Designing an antibody against an acylphosphatase-like protein

A tryptophan sits in a loop of our target, its broad ring next to an aspartate and near a stretch of beta strands. The target is an acylphosphatase-like domain-containing protein from a marine sediment metagenome, and the binder is an antibody Fv. All structures and binding effects here are inferred by computation, not observed.

The target sequence: MKKEEIDNKKKNTKKARAHLLISGRVQGVAFRYYTIDMAQSLGIKGWVKNCWDGNVEIVMEGEEDKVKELINWCYRGPGSAIVEKVDIEWEKYRGEFNSFGIRG

The starting antibody: VH: EVQLVESGGGLVQPGGSLRLSCAASGFTISSSIIHWVRQAPGKGLEWVGAINLSLGRINYADSVKGRFTISADTSKNTAYLQMNSLRAEDTAVYYCARIKPPTSSPSLDYWGQGTLVTVSS VL: DIQMTQSPSSLSASVGDRVTITCRASQVNRFYLAWYQQKPGKAPKLLIYAASSLQSGVPSRFSGSGSGTDFTLTISSLQPEDFATYYCQQSGDTTTTFGQGTKVEIK

Numbering runs sequentially along each chain. Antibody residues are marked heavy-chain or light-chain, and all others belong to the target. The starting design is our initial running best.

What happens with leucine in place of heavy-chain Ile51 and aspartate in place of both heavy-chain Asn59 and light-chain Phe31? The design ranks far worse, with no reliable placement on the target. Heavy-chain Ile51 only grazes Trp52, while Asn59 rests against it. Light-chain Phe31, in CDR-L1, covers His19, Leu20, Leu21, Asp87, Ile88 and Glu89, so aspartate there plausibly sacrifices coverage and brings negative charges together.

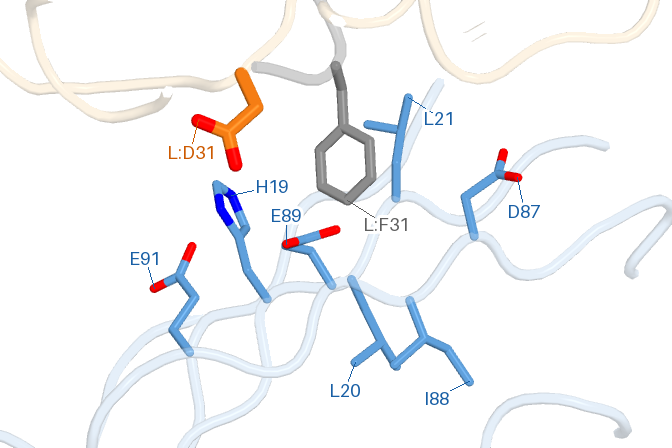
Aspartate in place of light-chain Phe31, overlaid on the earlier pose near His19, Leu21 and Glu89, with the old side chain gray, the new orange and the target blue. Here and below, any dashes link polar atoms that lie close in one sampled model; the description keeps to bonds found in a majority of the models.

How about isoleucine in place of heavy-chain Pro102 and Thr103, with tyrosine in place of light-chain Arg30? This is computed to be very unfavorable, and the binding arrangement becomes uncertain. The original heavy-chain pair, in CDR-H3, hardly reaches the target. Light-chain Arg30 forms a salt bridge with Glu89, which neutral tyrosine cannot reproduce.

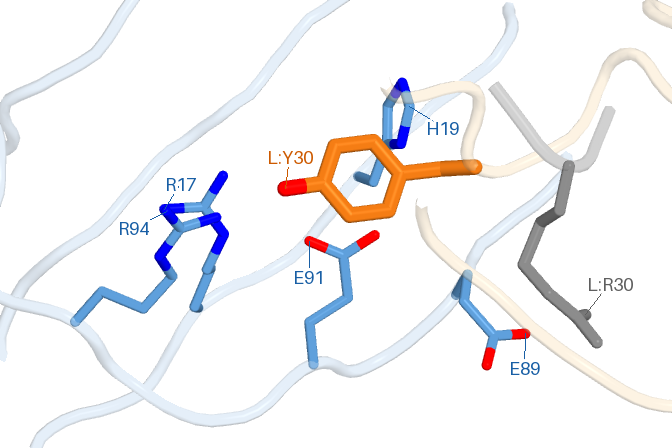
Tyrosine in place of light-chain Arg30, overlaid on the earlier pose near His19 and Glu89.

What about leucine in place of heavy-chain Arg57 and threonine in place of heavy-chain Ser104? Predicted affinity decreases. Leucine still leans on Trp52 but lacks arginine's hydrogen bonds to Gln27 and the backbone of Cys51 and Trp52. Threonine keeps serine's bond to Asp87 and loses the one to Lys85, while heavy-chain Asn52 loses its bond to the Asp53 backbone. The thinner polar network probably explains the decline.

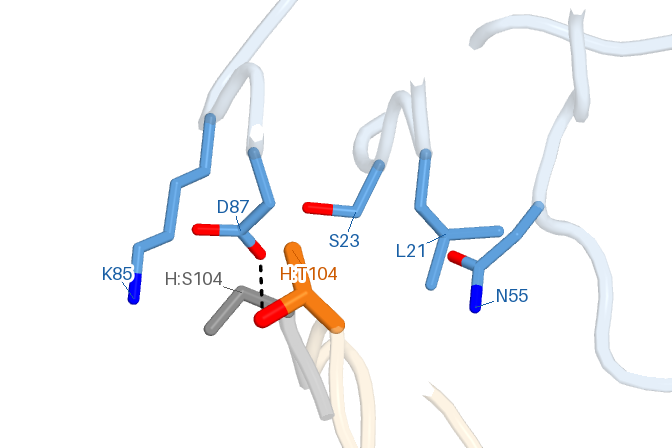
Threonine in place of heavy-chain Ser104, near Lys85 and Asp87.

Where do serine in place of heavy-chain Ile33 and glutamate in place of light-chain Tyr32 take us? They are predicted to be severely damaging, leaving no dependable model of the complex. Heavy-chain Ile33, in CDR-H1, lies against Trp52 and Asp53, and serine offers less surface. Light-chain Tyr32 touches Leu21 and hydrogen-bonds to Asp53 and Asn55, whereas glutamate might be repelled by Asp53.

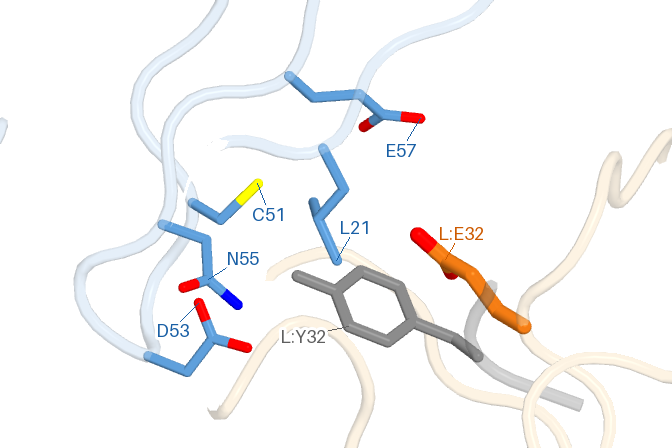
Glutamate in place of light-chain Tyr32, overlaid on the earlier pose near Leu21, Asp53 and Asn55.

And phenylalanine in place of heavy-chain Ser104, with leucine in place of light-chain Phe31? The design ranks much worse and cannot be placed with confidence. The incoming phenylalanine lacks serine's hydroxyl for bonding to Lys85 and Asp87. Leucine is hydrophobic, but may cover the strands less well than a flat ring.

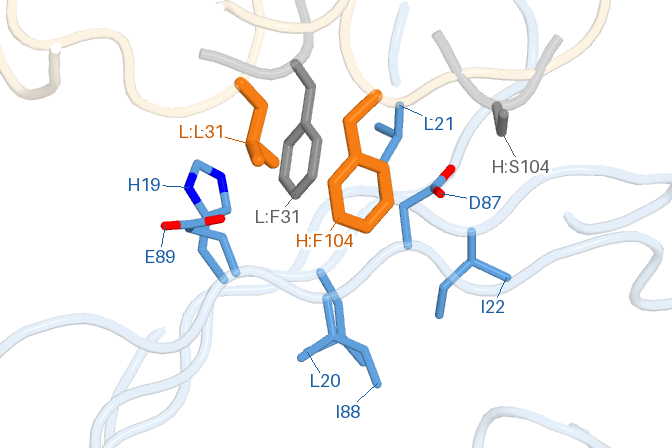
Phenylalanine in place of heavy-chain Ser104 and leucine in place of light-chain Phe31, overlaid on the earlier pose near Leu21 and Asp87.

What follows from leucine in place of heavy-chain Asn52 and glycine in place of heavy-chain Thr103? Predicted affinity increases, and this becomes the running best. Asparagine, in CDR-H2, touches Trp52 and hydrogen-bonds to the backbone of Trp52 and Asp53. Leucine gives up those bonds but nestles against both residues, perhaps a better fit beside the ring. Glycine, like threonine, only brushes Ser23 and Asn55, though its flexibility could contribute.

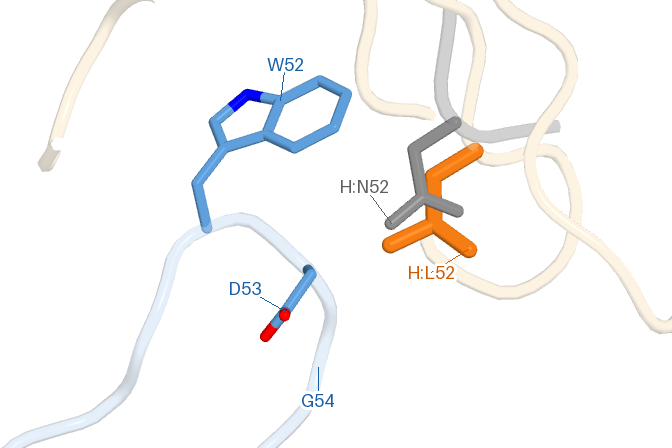
Leucine in place of heavy-chain Asn52, near Trp52 and Asp53.

From there, what of aspartate in place of heavy-chain Gly103, histidine in place of light-chain Phe31 and threonine in place of light-chain Tyr32? The combination is computed to be highly unfavorable, with no trustworthy pose. Histidine brings a more polar ring to the patch around Leu21, and threonine is probably too short for tyrosine's bonds to Asp53 and Asn55.

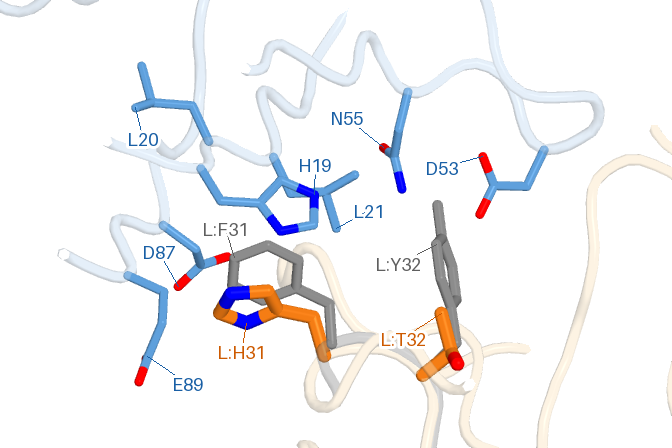
Histidine and threonine in place of light-chain Phe31 and Tyr32, overlaid on the earlier pose near Leu21, Asp53 and Asn55.

How does the antibody fare with histidine in place of heavy-chain Ile51, valine in place of heavy-chain Leu52 and proline in place of light-chain Arg30? It ranks far worse, and its position is unresolved. Valine has less reach toward Trp52 and Asp53, proline cannot pair with Glu89, and histidine might disturb CDR-H2. Any of these could be responsible.

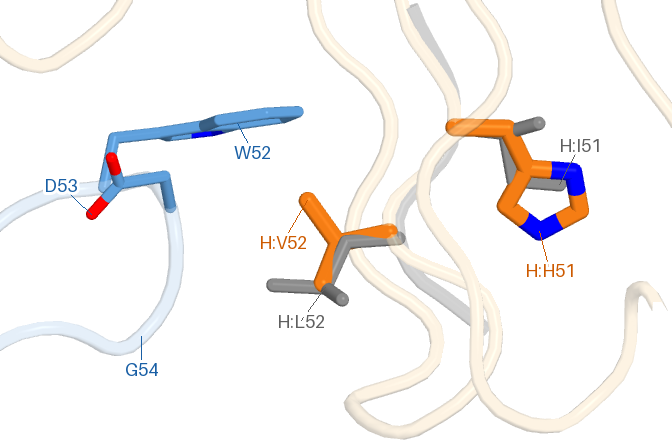
Histidine and valine in place of heavy-chain Ile51 and Leu52, overlaid on the earlier pose near Trp52 and Asp53.

What if we put asparagine back in place of heavy-chain Leu52, with threonine in place of heavy-chain Ile58? The modelled interaction gets weaker. Asparagine recovers its backbone hydrogen bonds but loses leucine's snug contact with Asp53, while threonine, like isoleucine, merely skims Trp52. This fits a preference for leucine, although the accompanying swap prevents a clean test.

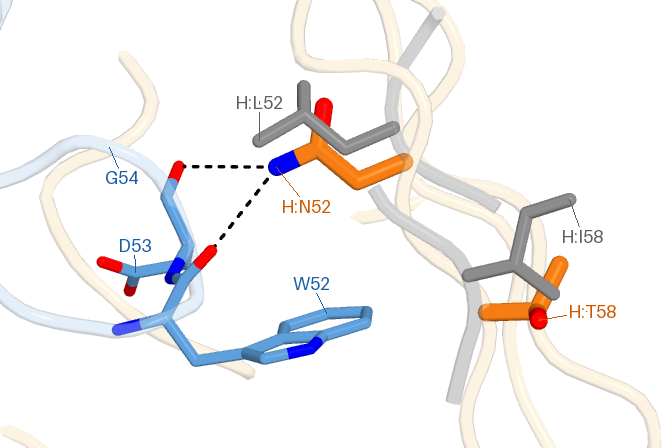
Asparagine and threonine in place of heavy-chain Leu52 and Ile58, near Trp52 and Asp53.

What comes of isoleucine in place of heavy-chain Arg57, threonine in place of heavy-chain Asn59 and tyrosine in place of heavy-chain Ser105? Predicted affinity decreases sharply, and no convincing pose emerges. The old serine has no lasting target contact, but the other two residues flank Trp52. Isoleucine, like leucine earlier, cannot supply arginine's hydrogen bonds.

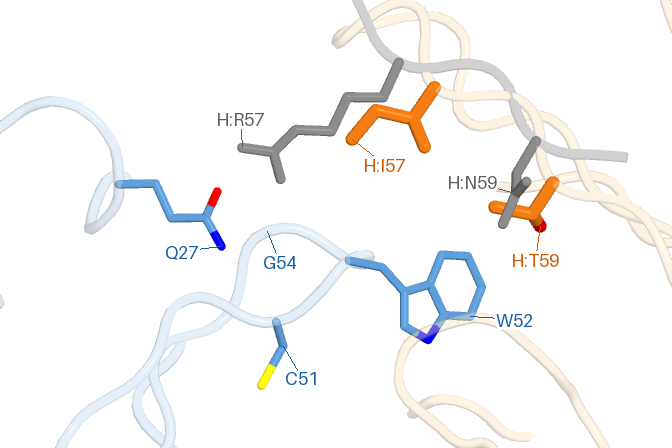
Isoleucine and threonine in place of heavy-chain Arg57 and Asn59, near Gln27, Cys51 and Trp52.

What do valine in place of heavy-chain Leu55 and glycine in place of heavy-chain Ser104 do? The modelled interaction gets much weaker. Leucine only brushes Gln27 and Gly54, and serine by now only grazes Ser23. Neither replacement holds a contact. Elsewhere, heavy-chain Arg57 loses its bonds to Gln27 and Cys51, and heavy-chain Asn59 leaves Trp52, suggesting that peripheral residues help position the central ones.

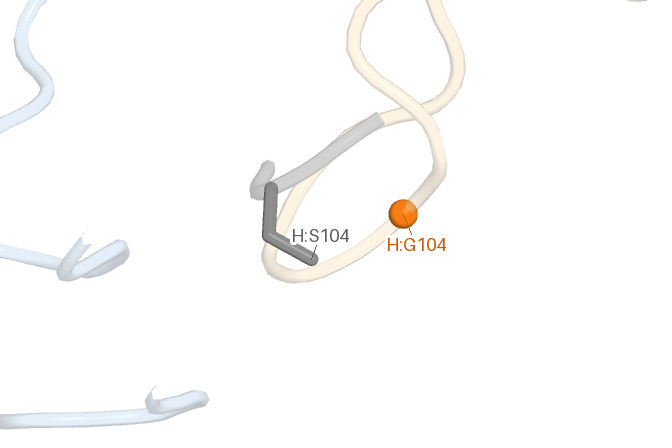
Glycine in place of heavy-chain Ser104, with the old binder overlaid on the new pose and no target residue near enough to draw.

How about leucine in place of heavy-chain Ile51, glutamate in place of heavy-chain Leu52 and glutamine in place of heavy-chain Ser104? These are predicted to be very damaging, and the complex cannot be modelled reliably. The original isoleucine and serine make only glancing contacts. Glutamate is the likeliest culprit, putting negative charge where leucine meets Trp52 and the acidic Asp53.

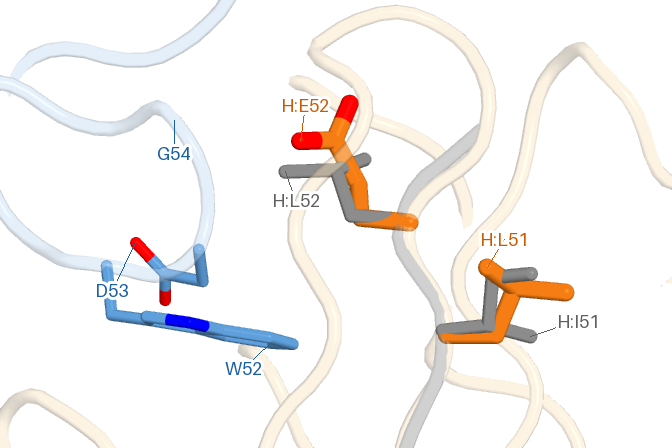
Leucine and glutamate in place of heavy-chain Ile51 and Leu52, overlaid on the earlier pose near Trp52 and Asp53.

What about arginine in place of heavy-chain Ser105 and glycine in place of both heavy-chain Leu108 and light-chain Thr94? This is predicted to be advantageous and becomes the running best. None of these positions holds the target steadily before or after, though light-chain Gly94 now brushes Trp52. However, heavy-chain Pro101 gains contact with Asp53, and heavy-chain Pro102 meets Leu21 and hydrogen-bonds through its backbone to Asn55. CDR-H3 seems to settle more closely against the target.

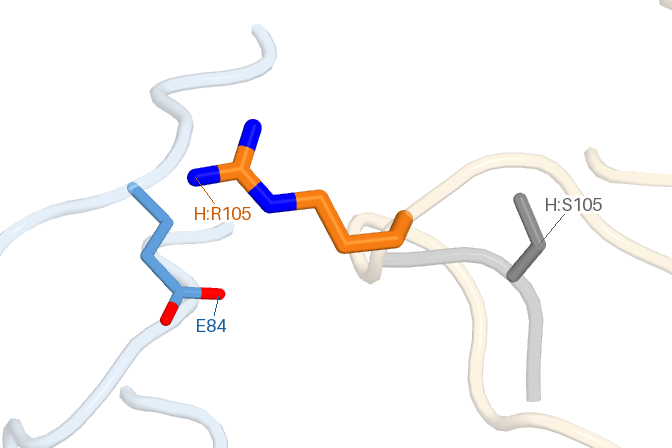
Arginine in place of heavy-chain Ser105 near Glu84, with the old binder overlaid on the new pose.

What happens with glycine in place of heavy-chain Arg105 and isoleucine in place of light-chain Phe31? The design ranks far worse. Glycine, like arginine, has no stable contact. Isoleucine keeps Leu21 but loses the ring's contacts with His19, Leu20 and Asp87. Heavy-chain Pro101 also leaves Asp53, and both heavy-chain Pro102 and light-chain Tyr32 lose their bonds to Asn55. Losing the ring may loosen its surroundings, but the glycine could share the blame.

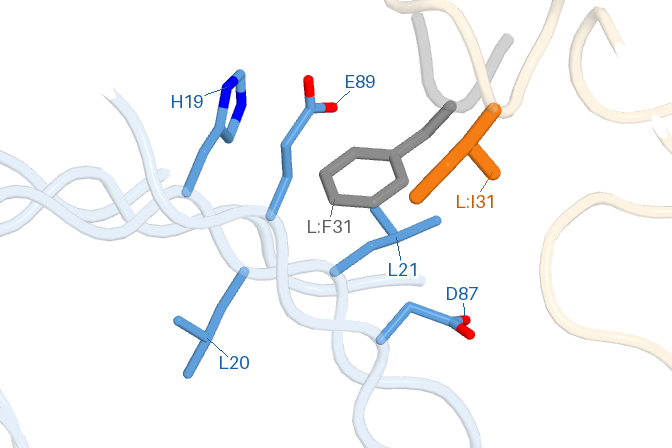
Isoleucine in place of light-chain Phe31, near His19, Leu20, Leu21 and Asp87.

And leucine in place of heavy-chain Ile99, glycine in place of heavy-chain Pro101 and serine in place of heavy-chain Pro106? The modelled interaction gets stronger, giving a new running best. None of the new residues steadily touches the target, and proline's contact with Asp53 disappears, so their own contacts do not explain the gain. Removing prolines may let CDR-H3 adjust, since heavy-chain Arg105 now hydrogen-bonds to the backbone of Gly24 and Asp53, and heavy-chain Ser104 to Glu84.

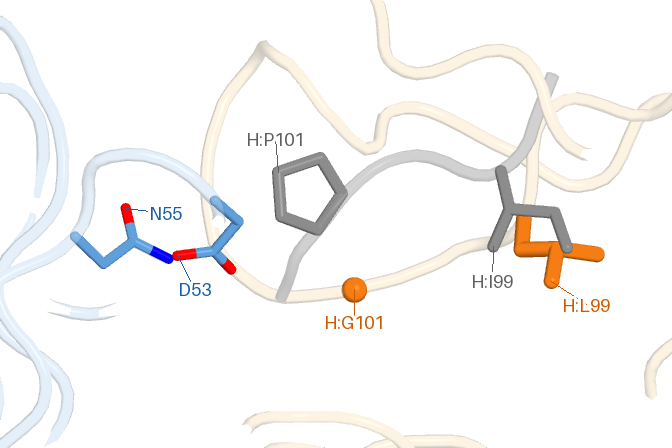
Leucine and glycine in place of heavy-chain Ile99 and Pro101, near Asp53 and Asn55.

That design is the best overall, ranking far better than the start, with a confidently predicted interface. It carries heavy-chain Leu52, Leu99, Gly101, Gly103, Arg105, Ser106 and Gly108, plus light-chain Gly94.

Its sequence: VH: EVQLVESGGGLVQPGGSLRLSCAASGFTISSSIIHWVRQAPGKGLEWVGAILLSLGRINYADSVKGRFTISADTSKNTAYLQMNSLRAEDTAVYYCARLKGPGSRSSGDYWGQGTLVTVSS VL: DIQMTQSPSSLSASVGDRVTITCRASQVNRFYLAWYQQKPGKAPKLLIYAASSLQSGVPSRFSGSGSGTDFTLTISSLQPEDFATYYCQQSGDGTTTFGQGTKVEIK

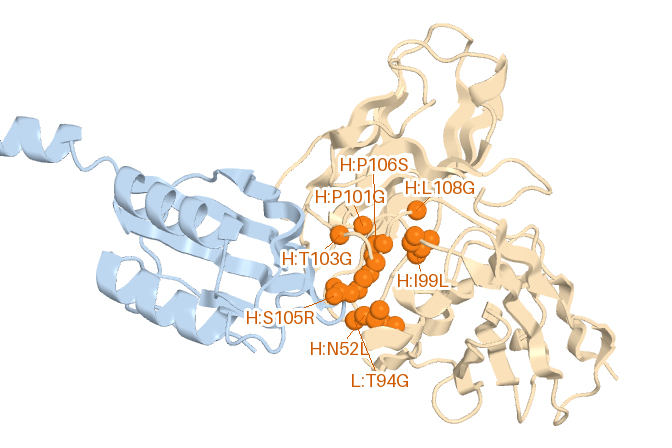
The final complex, with the target pale blue, the binder pale orange and the changed side chains as orange spheres.

So what does this target want? Every design combines swaps, so individual preferences remain inferences. Around Trp52 and Asp53, the predictions favor hydrophobic side chains at heavy-chain 33 and 52, supported by heavy-chain Asn59 and a long hydrogen-bond donor, heavy-chain Arg57. Across the strands, they favor the broad ring of light-chain Phe31, light-chain Tyr32 bonding to Asp53 and Asn55, and positive light-chain Arg30 opposite Glu89. Light-chain Asn29, never swapped, adds a bond to Glu57.

In CDR-H3, they favor a glycine-rich loop that presents heavy-chain Pro102 to Leu21 and Asn55, the small hydroxyl of Ser104 to Glu84, and Arg105 to the target's backbone. They argue against placing acidic residues beside Asp53, Asp87 or Glu89, giving up the light-chain phenylalanine or tyrosine, and trading heavy-chain Arg57 for a purely hydrophobic side chain.